# A nanobody against the helical face of a phage tail fiber protein

A methionine on a helix near the target's N terminus marked the centre of this site, where the framework and CDR loops of the starting nanobody converged. The target was a phage tail fiber protein from Nocardiopsaceae, possibly a single domain of it, and the binder was a VHH of 121 residues. All structures and binding effects here were predicted by a model, and experiments might show otherwise.

Target sequence: MAFTNNLFHPMLSAAASTAVEASLHTAAPDGDGSDEVSGGEYERLPVSWESPAGGSIAATGELAFSTPAMTGDTEVTHVGLRDAEGNWLGPVPLAQAQPSPTPSVVTVEPLVLDMAAGVATARARVKKK

Starting nanobody: QVQLVESGGGLVQAGGSLRLSCAASGYTDSILAMGWFRQAPGKEREGVAAMGVRGSMTLYADSVKGRFTISRDKGKNTVYLQMDSLKPEDTATYYCAAMVRLPDGSLEVQWGQGTQVTVSS

This is the structural model for those sequences.
């Protein structure tokens, strides 16, 4: 039975609200959130969500992660999501991988769960510290 | 796959109460939210209540606020719909739904088979 995406906006809000923490990863994470960035001033960040529109929901504002110096062949490729108990909820691939050859800030905006397109998406940019 | 089994429907007089249950089984780690929908004969299916599986967010249709309460069983993927002050217009088939994140990252809704609630005047 097919329904319009607007029917599911309340469930989409509830689903997104389950994801309260974001992390960065250097390869496609496995079911436990492997390949997470570590070191330097890197820490996971809290995430909150806007109201849904058009069958999608976006994280509020931007997520600005401090990233350590990483080797030239290591890049940030994914955002990971976790619930309030720390359980892994799955990865979101970045549209483009982001290097961090020196300590940097990797900013993720937007981070979107899109039921209409059937994908979760994220974009990031990097600035040297 | 996630399987959803509803129970608790039945016939009740106006002003009465019922409690619906929905038990999820299978790949339940993929569930992000669960909710209740209803469909009366000749009408479109409508959302009734929803909640995040591990969060505290709950959402209700305006027509049921203050009368219906969604809740969950910690440690299991079971949600409940406590329905109080029932009215004849609450008569419908009630469906449980789960919003799941598929392995490819997409979101999908999976449905139960439905349970009938009939409220007599």
């Amino acid at each position: 039975m097919a329904f319009t995406n607007n029917l599911f906006h309340p469930m989409l809000s509830a689903a997104a609200s389950t994801a309260v923490e974001a992390s960065l990863h250097t390869a496609a994470p496995d079911g436990d959130g492997s390949d997470e960035v570590s070191g330097g001033e890197y820490e996971r960040l809290p995430v909150s969500w806007e109201s849904p529109a058009g069958g999608s929901i976006a994280a509020t504002g931007e997520l600005a992660f401090s990233t350590p110096a990483m080797t030239g062949d290591t890049e940030v490729t994914h955002v990971g999501l976790r619930d309030a108990e720390g359980n892994w909820l799955g990865p979101v691939p970045l549209a483009q991988a982001q290097p961090s050859p020196t300590p940097s800030v990797v900013t993720v905006e937007p981070l979107v769960l899109d039921m209409a397109a059937g994908v979760a998406t994220a974009r990031a940019r990097v600035k040297k510290k | 796959q996630v399987q959803l089994v509803e129970s608790g429907g039945g016939l009740v007089q106006a002003g009465g109460s019922l409690r619906l249950s929905c038990a999820a089984s299978g790949y339940t780690d993929s569930i992000l939210a669960m909710g209740w929908f209803r469909q009366a004969p000749g009408k479109e299916r409508e959302g009734v209540a929803a909640m995040g599986v591990r969060g505290s967010m709950t959402l209700y249709a305006d027509s049921v606020k203050g009368r219906f309460t969604i809740s969950r069983d910690k440690g299991k993927n079971t949600v409940y719909l406590q329905m109080d002050s029932l009215k004849p217009e609450d008569t419908a088939t009630y469906y449980c739904a789960a919003m799941v994140r598929l392995p490819d990252g997409s979101l999908e809704v999976q449905w139960g088979q439905g349970t009938q609630v009939t409220v007599s005047s």

Residues were numbered sequentially along each chain, not by an antibody scheme. The methionine, M11, shared its helix with target residues L7, F8, P10, A14, A15 and T18. Beside the helix lay strands and loops carrying L89, G90, P91, L113, M115 and G118. Each design made a substitution in the incumbent, the best binder up to that point, and was compared with it.

## Binder positions over the target helix

L32K, in CDR1, brought a large predicted loss. The leucine had rested against target A15 while hydrogen bonding to T18 through backbone, and with lysine no reliable binding arrangement emerged. A charged side chain was probably ill suited to this nonpolar patch.

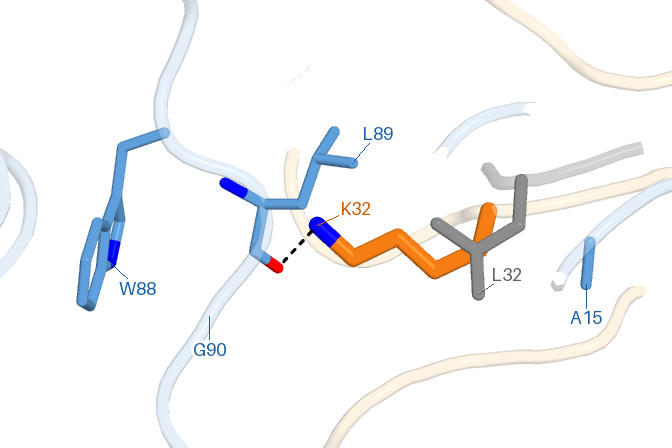
L32K beside target A15, W88, L89 and G90, with the old side chain gray, the new one orange and the target's residues blue. Dashes in these pictures mark polar contacts in a single prediction; the description keeps to bonds found in a majority of the models.

With A97R, at the base of CDR3, the predicted loss was also large. The alanine had lain against target M11, whereas the arginine variant could not be placed with confidence. There was likely neither room for its length nor a partner for its charge.

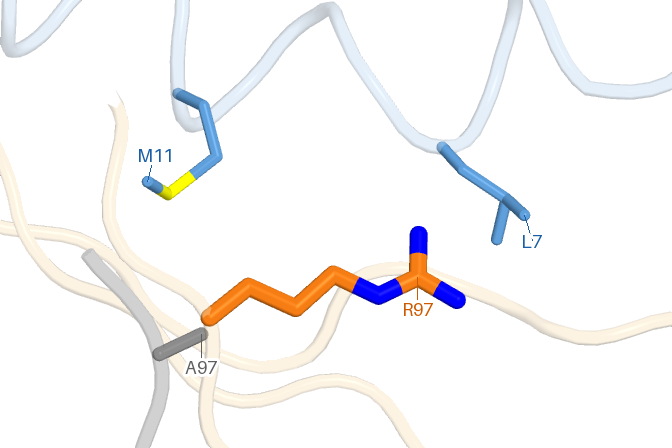
A97R near target L7 and M11.

A50R, in CDR2, likewise produced a large predicted loss. The alanine's methyl group had met target P10 and M11, and arginine left the complex uncertain. Together, the two alanine substitutions suggested that the surface around M11 excluded bulky, charged groups.

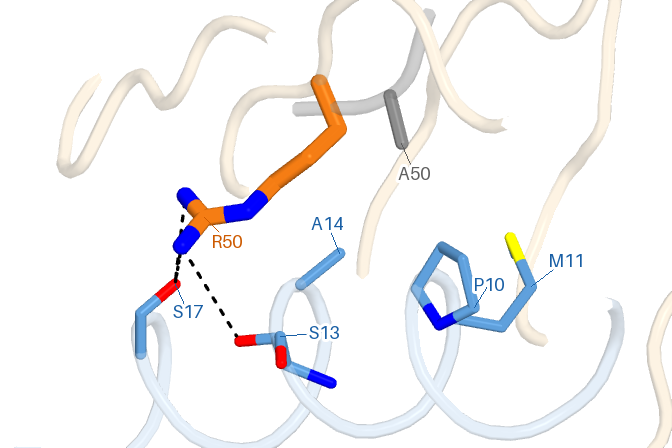
A50R facing target P10, M11, S13, A14 and S17.

## The CDR loops around the site

L107I, in CDR3, gave a clear predicted loss. The leucine had only grazed target L12, L113, M115 and G118, yet its isomer yielded no dependable pose. Isoleucine branches closer to the backbone, which may have disturbed the loop's fit.

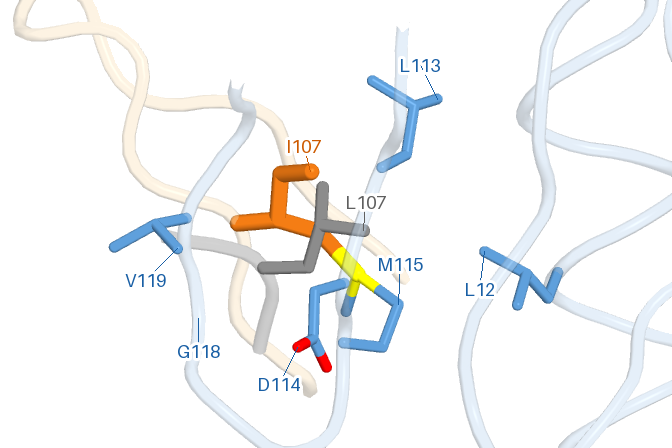
L107I near target L12, L113, D114, M115, G118 and V119.

S30G, in CDR1, delivered a large predicted gain and became the incumbent. Neither serine nor glycine kept a steady contact with the target, although binder L107 now settled against target L113. The local contacts did not explain the gain. Glycine permits backbone angles that are unfavorable for serine, so it may have let CDR1 sit more comfortably.

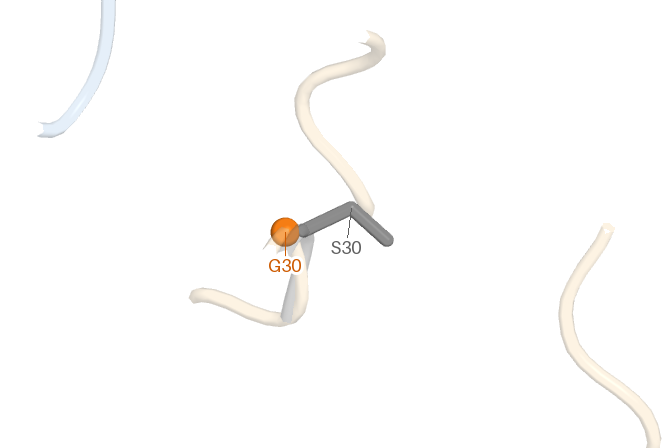
S30G, with no target residue close enough to be drawn.

A large predicted loss followed M57F in CDR2. Methionine had stretched along target S13, A14 and S17, but phenylalanine reached only A14, and the pose shifted. Binder M99 picked up target F8, while binder L32 lost its hydrogen bond to T18 and binder A33 left A14 and A15. A rigid ring apparently could not follow the helix as the flexible chain had.

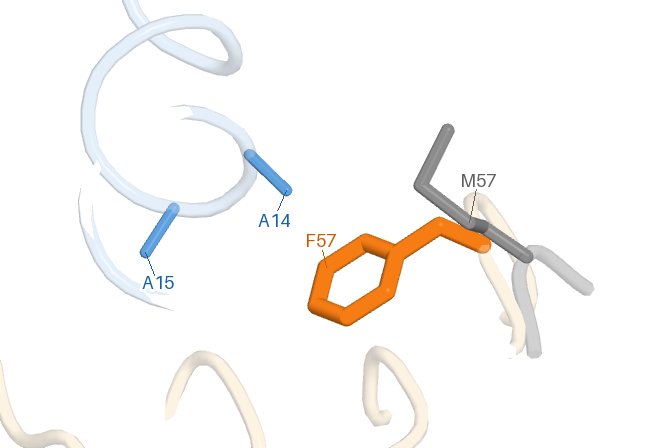
M57F near target A14 and A15, with the old binder laid onto the new pose.

L107Y resulted in a large predicted loss. In the incumbent, the leucine lay against target L113, G118 and V119 and shared a backbone hydrogen bond with G118. Tyrosine kept all of these and added A120, while binder A50 and R101 gained contact with target P10 and G90, respectively. The contacts therefore did not account for the loss, though this result and L107I both hinted at a preference for leucine's shape.

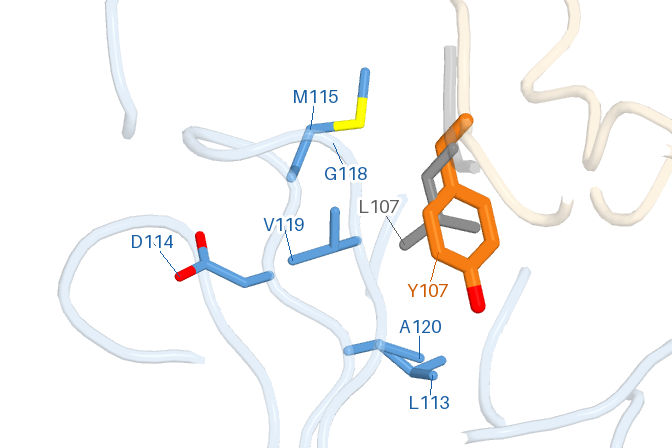
L107Y alongside target L113, M115, G118, V119 and A120.

For M51L, in CDR2, the model returned a large predicted loss. Both side chains merely brushed target A14, and the only new contact joined binder R54 to target L89. The interface offered no explanation; the methionine may have mattered for supporting the loop from within.

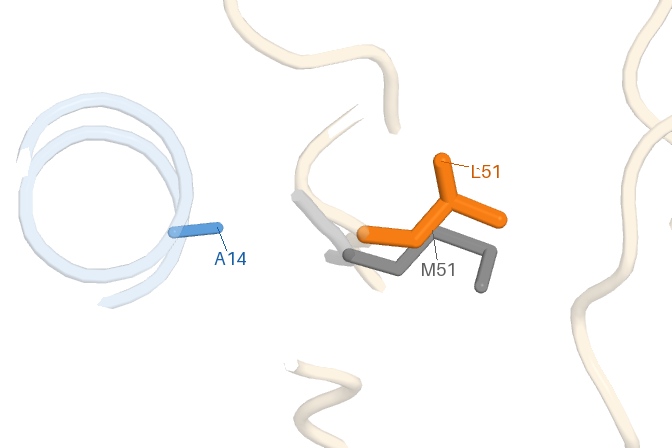
M51L near target A14.

V53L, further along CDR2, also incurred a large predicted loss. Valine and leucine alike had only marginal contact with target T18. Binder A50, R54 and L59 gained contacts with target P10, L89 and A14, respectively, but the hydrogen bond from binder L32 to T18 disappeared, and binder L107 left V119. The longer side chain may have nudged the binder out of register.

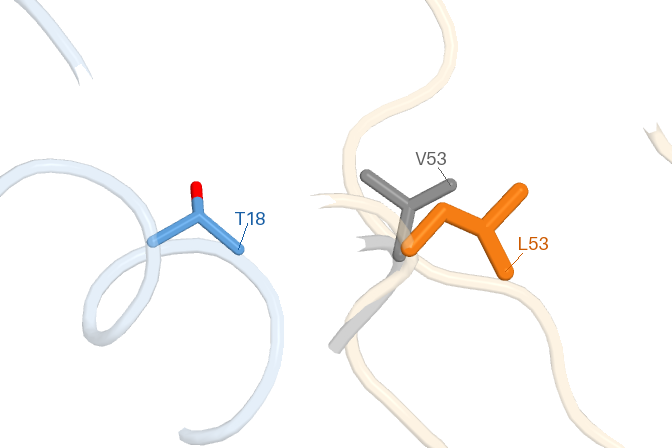
V53L near target T18.

## The nonpolar patch and the helix flank

V109I, in CDR3, earned a clear predicted gain and joined S30G in the incumbent. Both residues contacted target F8 and M115, so the added carbon plausibly filled that hydrophobic space better while preserving the branch near the backbone. The gain came even though binder F37 and A97 lost contact with target M11.

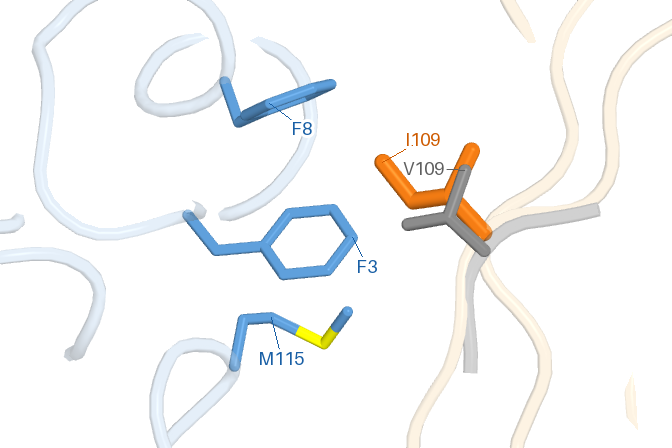
V109I among target F3, F8 and M115.

M57F, made on this new background, again gave a large predicted loss. The ring kept target A14 but surrendered S13 and S17. Binder F37 recovered M11, yet the CDR1 hydrogen bond to T18 and the contacts of binder A33 with A14 and A15 vanished as before. The recurrence supported the inference that a ring here pulled CDR1 away from the helix.

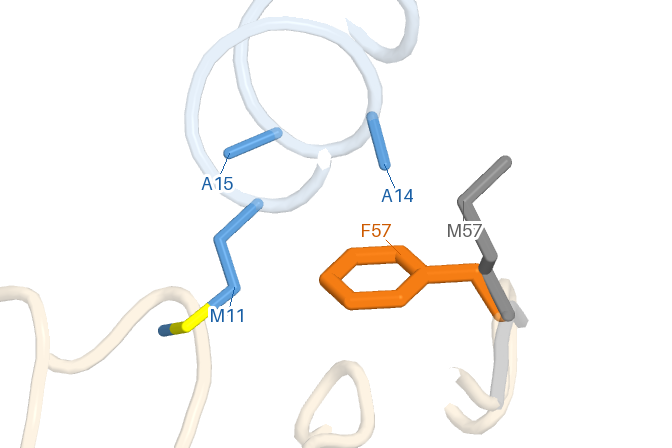
M57F near target M11, A14 and A15, with the old binder laid onto the new pose.

The outcome of G52F, in CDR2, was a large predicted loss. The glycine had skimmed target A14, S17 and T18, and the phenylalanine variant found no trustworthy placement. With the backbone so near the helix, there was probably no space for a ring.

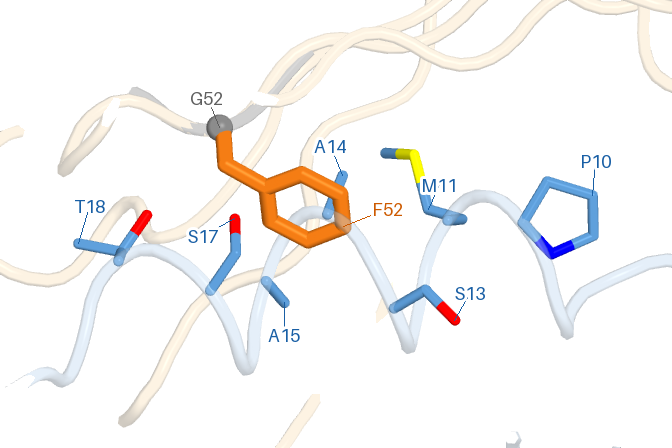
G52F facing target A14, S17, T18 and their neighbours, with the variant laid onto the earlier design's pose.

## CDR3 against the neighbouring strand

R101L produced a clear predicted gain and was carried forward. The arginine had donated a hydrogen bond to the backbone of target P91, whereas leucine lay against G90. Binder F37, A50 and L59 gained contacts with target M11, P10 and A14, respectively, while binder M57, M99 and L107 lost theirs with A14, A15 and G118. Nonpolar cover of the strand seemed worth more than a hydrogen bond that required stripping water from a charged group.

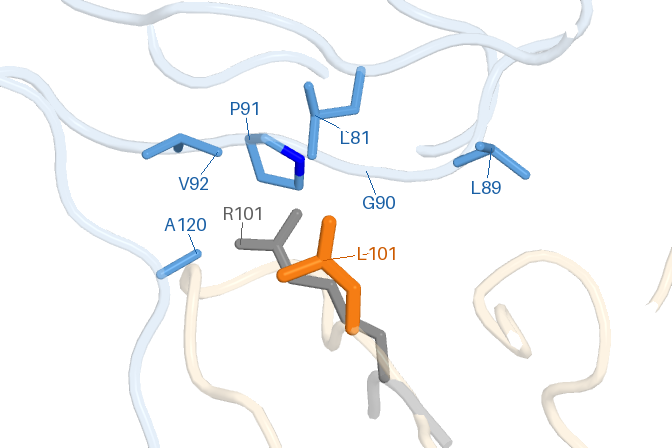
R101L near target L81, L89, G90 and P91.

L101I left predicted binding essentially unchanged, so leucine stayed. Isoleucine kept the contact with target G90, and binder L107 added G118 and A120. This position appeared to favor an aliphatic side chain without distinguishing between the isomers.

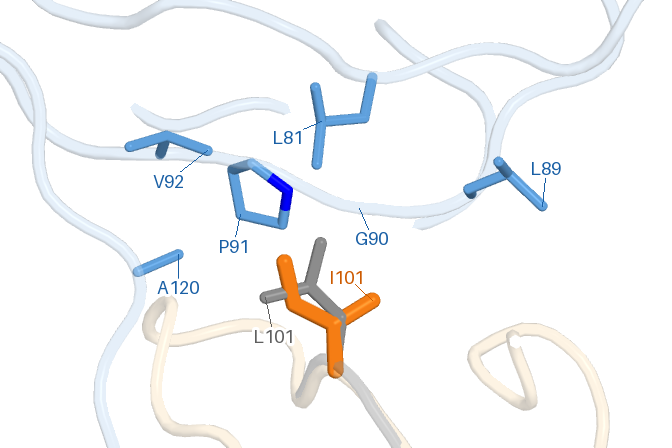
L101I near target L81, L89, G90 and P91.

P103L made no appreciable difference to the prediction and was not retained. Proline had been at the fringe of target P91, and leucine made similarly faint contact with target P29, D30, G31, W88 and P91. Binder L59 lost target A14. The position was probably too peripheral for either side chain to contribute much.

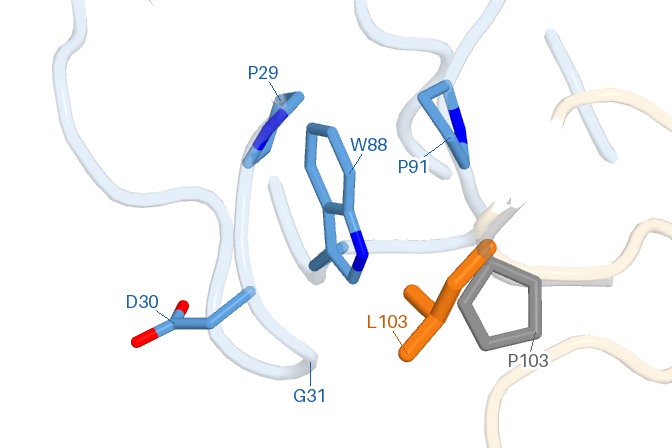
P103L near target P29, D30, G31, W88 and P91.

## CDR1 against the helix

G35L led to a clear predicted loss. Glycine had scarcely reached target M11, whereas leucine pressed against P10 and M11. Binder M99 gained target A15, and binder L107 gained G118 and A120. However, binder A33 lost M11, F37 lost F8 and A50 lost P10, suggesting that the new bulk displaced neighbours that already fitted the helix.

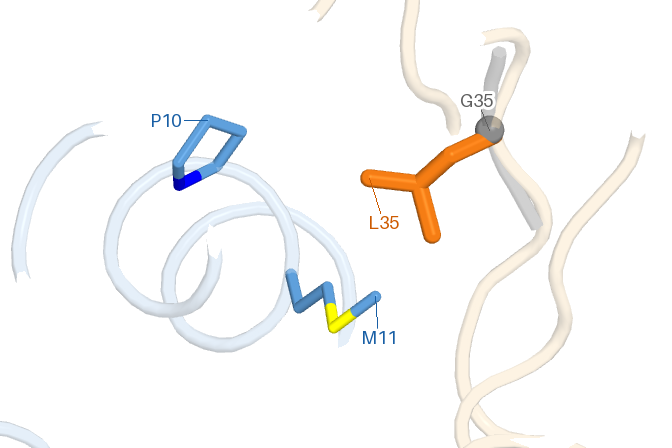
G35L facing target P10 and M11.

With L32V, predicted binding held about level, and the incumbent stood. Valine kept target A15 but gave up L89 and the hydrogen bond to T18. Binder S56 formed its own hydrogen bond to T18, perhaps compensating, while binder L59 lost A14. Set beside L32K, this implied that nonpolar character mattered more here than exact size.

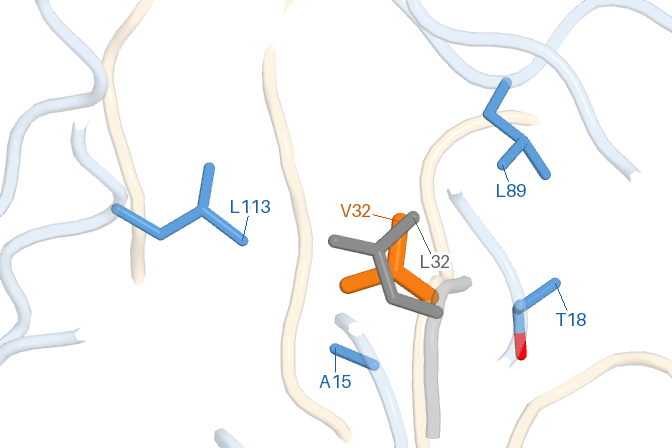
L32V near target A15, T18, L89 and L113.

## The resulting complex

The best design was S30G/R101L/V109I, which showed a large predicted gain over the start and a confidently modelled interface.

Its sequence: QVQLVESGGGLVQAGGSLRLSCAASGYTDGILAMGWFRQAPGKEREGVAAMGVRGSMTLYADSVKGRFTISRDKGKNTVYLQMDSLKPEDTATYYCAAMVLLPDGSLEIQWGQGTQVTVSS

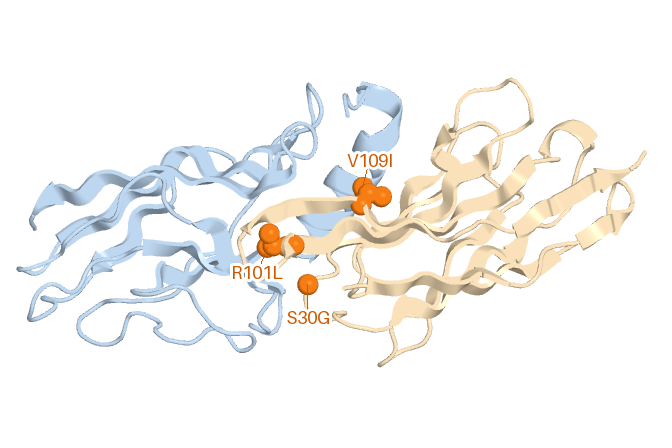
The whole final complex, with the target pale blue, the binder pale orange and the side chains that differ from the start as orange spheres.

## What the target wants from a binder

The predictions favored a close, mostly nonpolar fit around the target helix. Binder A33, F37, A50 and M99 enclosed M11, while F37, I109 and W111 covered F8. Polar contacts lay at the rim: binder L32 and V53 hydrogen bonded to T18, S56 to S17, and CDR3 backbone to G118 and A120, while R54 formed a salt bridge with D83. Several of these binder residues were never varied, so their importance was inferred from structure alone.

Among the binder positions tested, the predictions favored isoleucine at 109, leucine at 107, leucine or isoleucine at 101, leucine or valine at 32, and flexible methionine at 57. They also favored glycine at 30, the original M51 and V53, and small residues at 35, 50, 52 and 97. They disfavored long, charged side chains against the helix, aromatic rings at 52, 57 and 107, and added bulk that made new contacts at the expense of its neighbours' fit.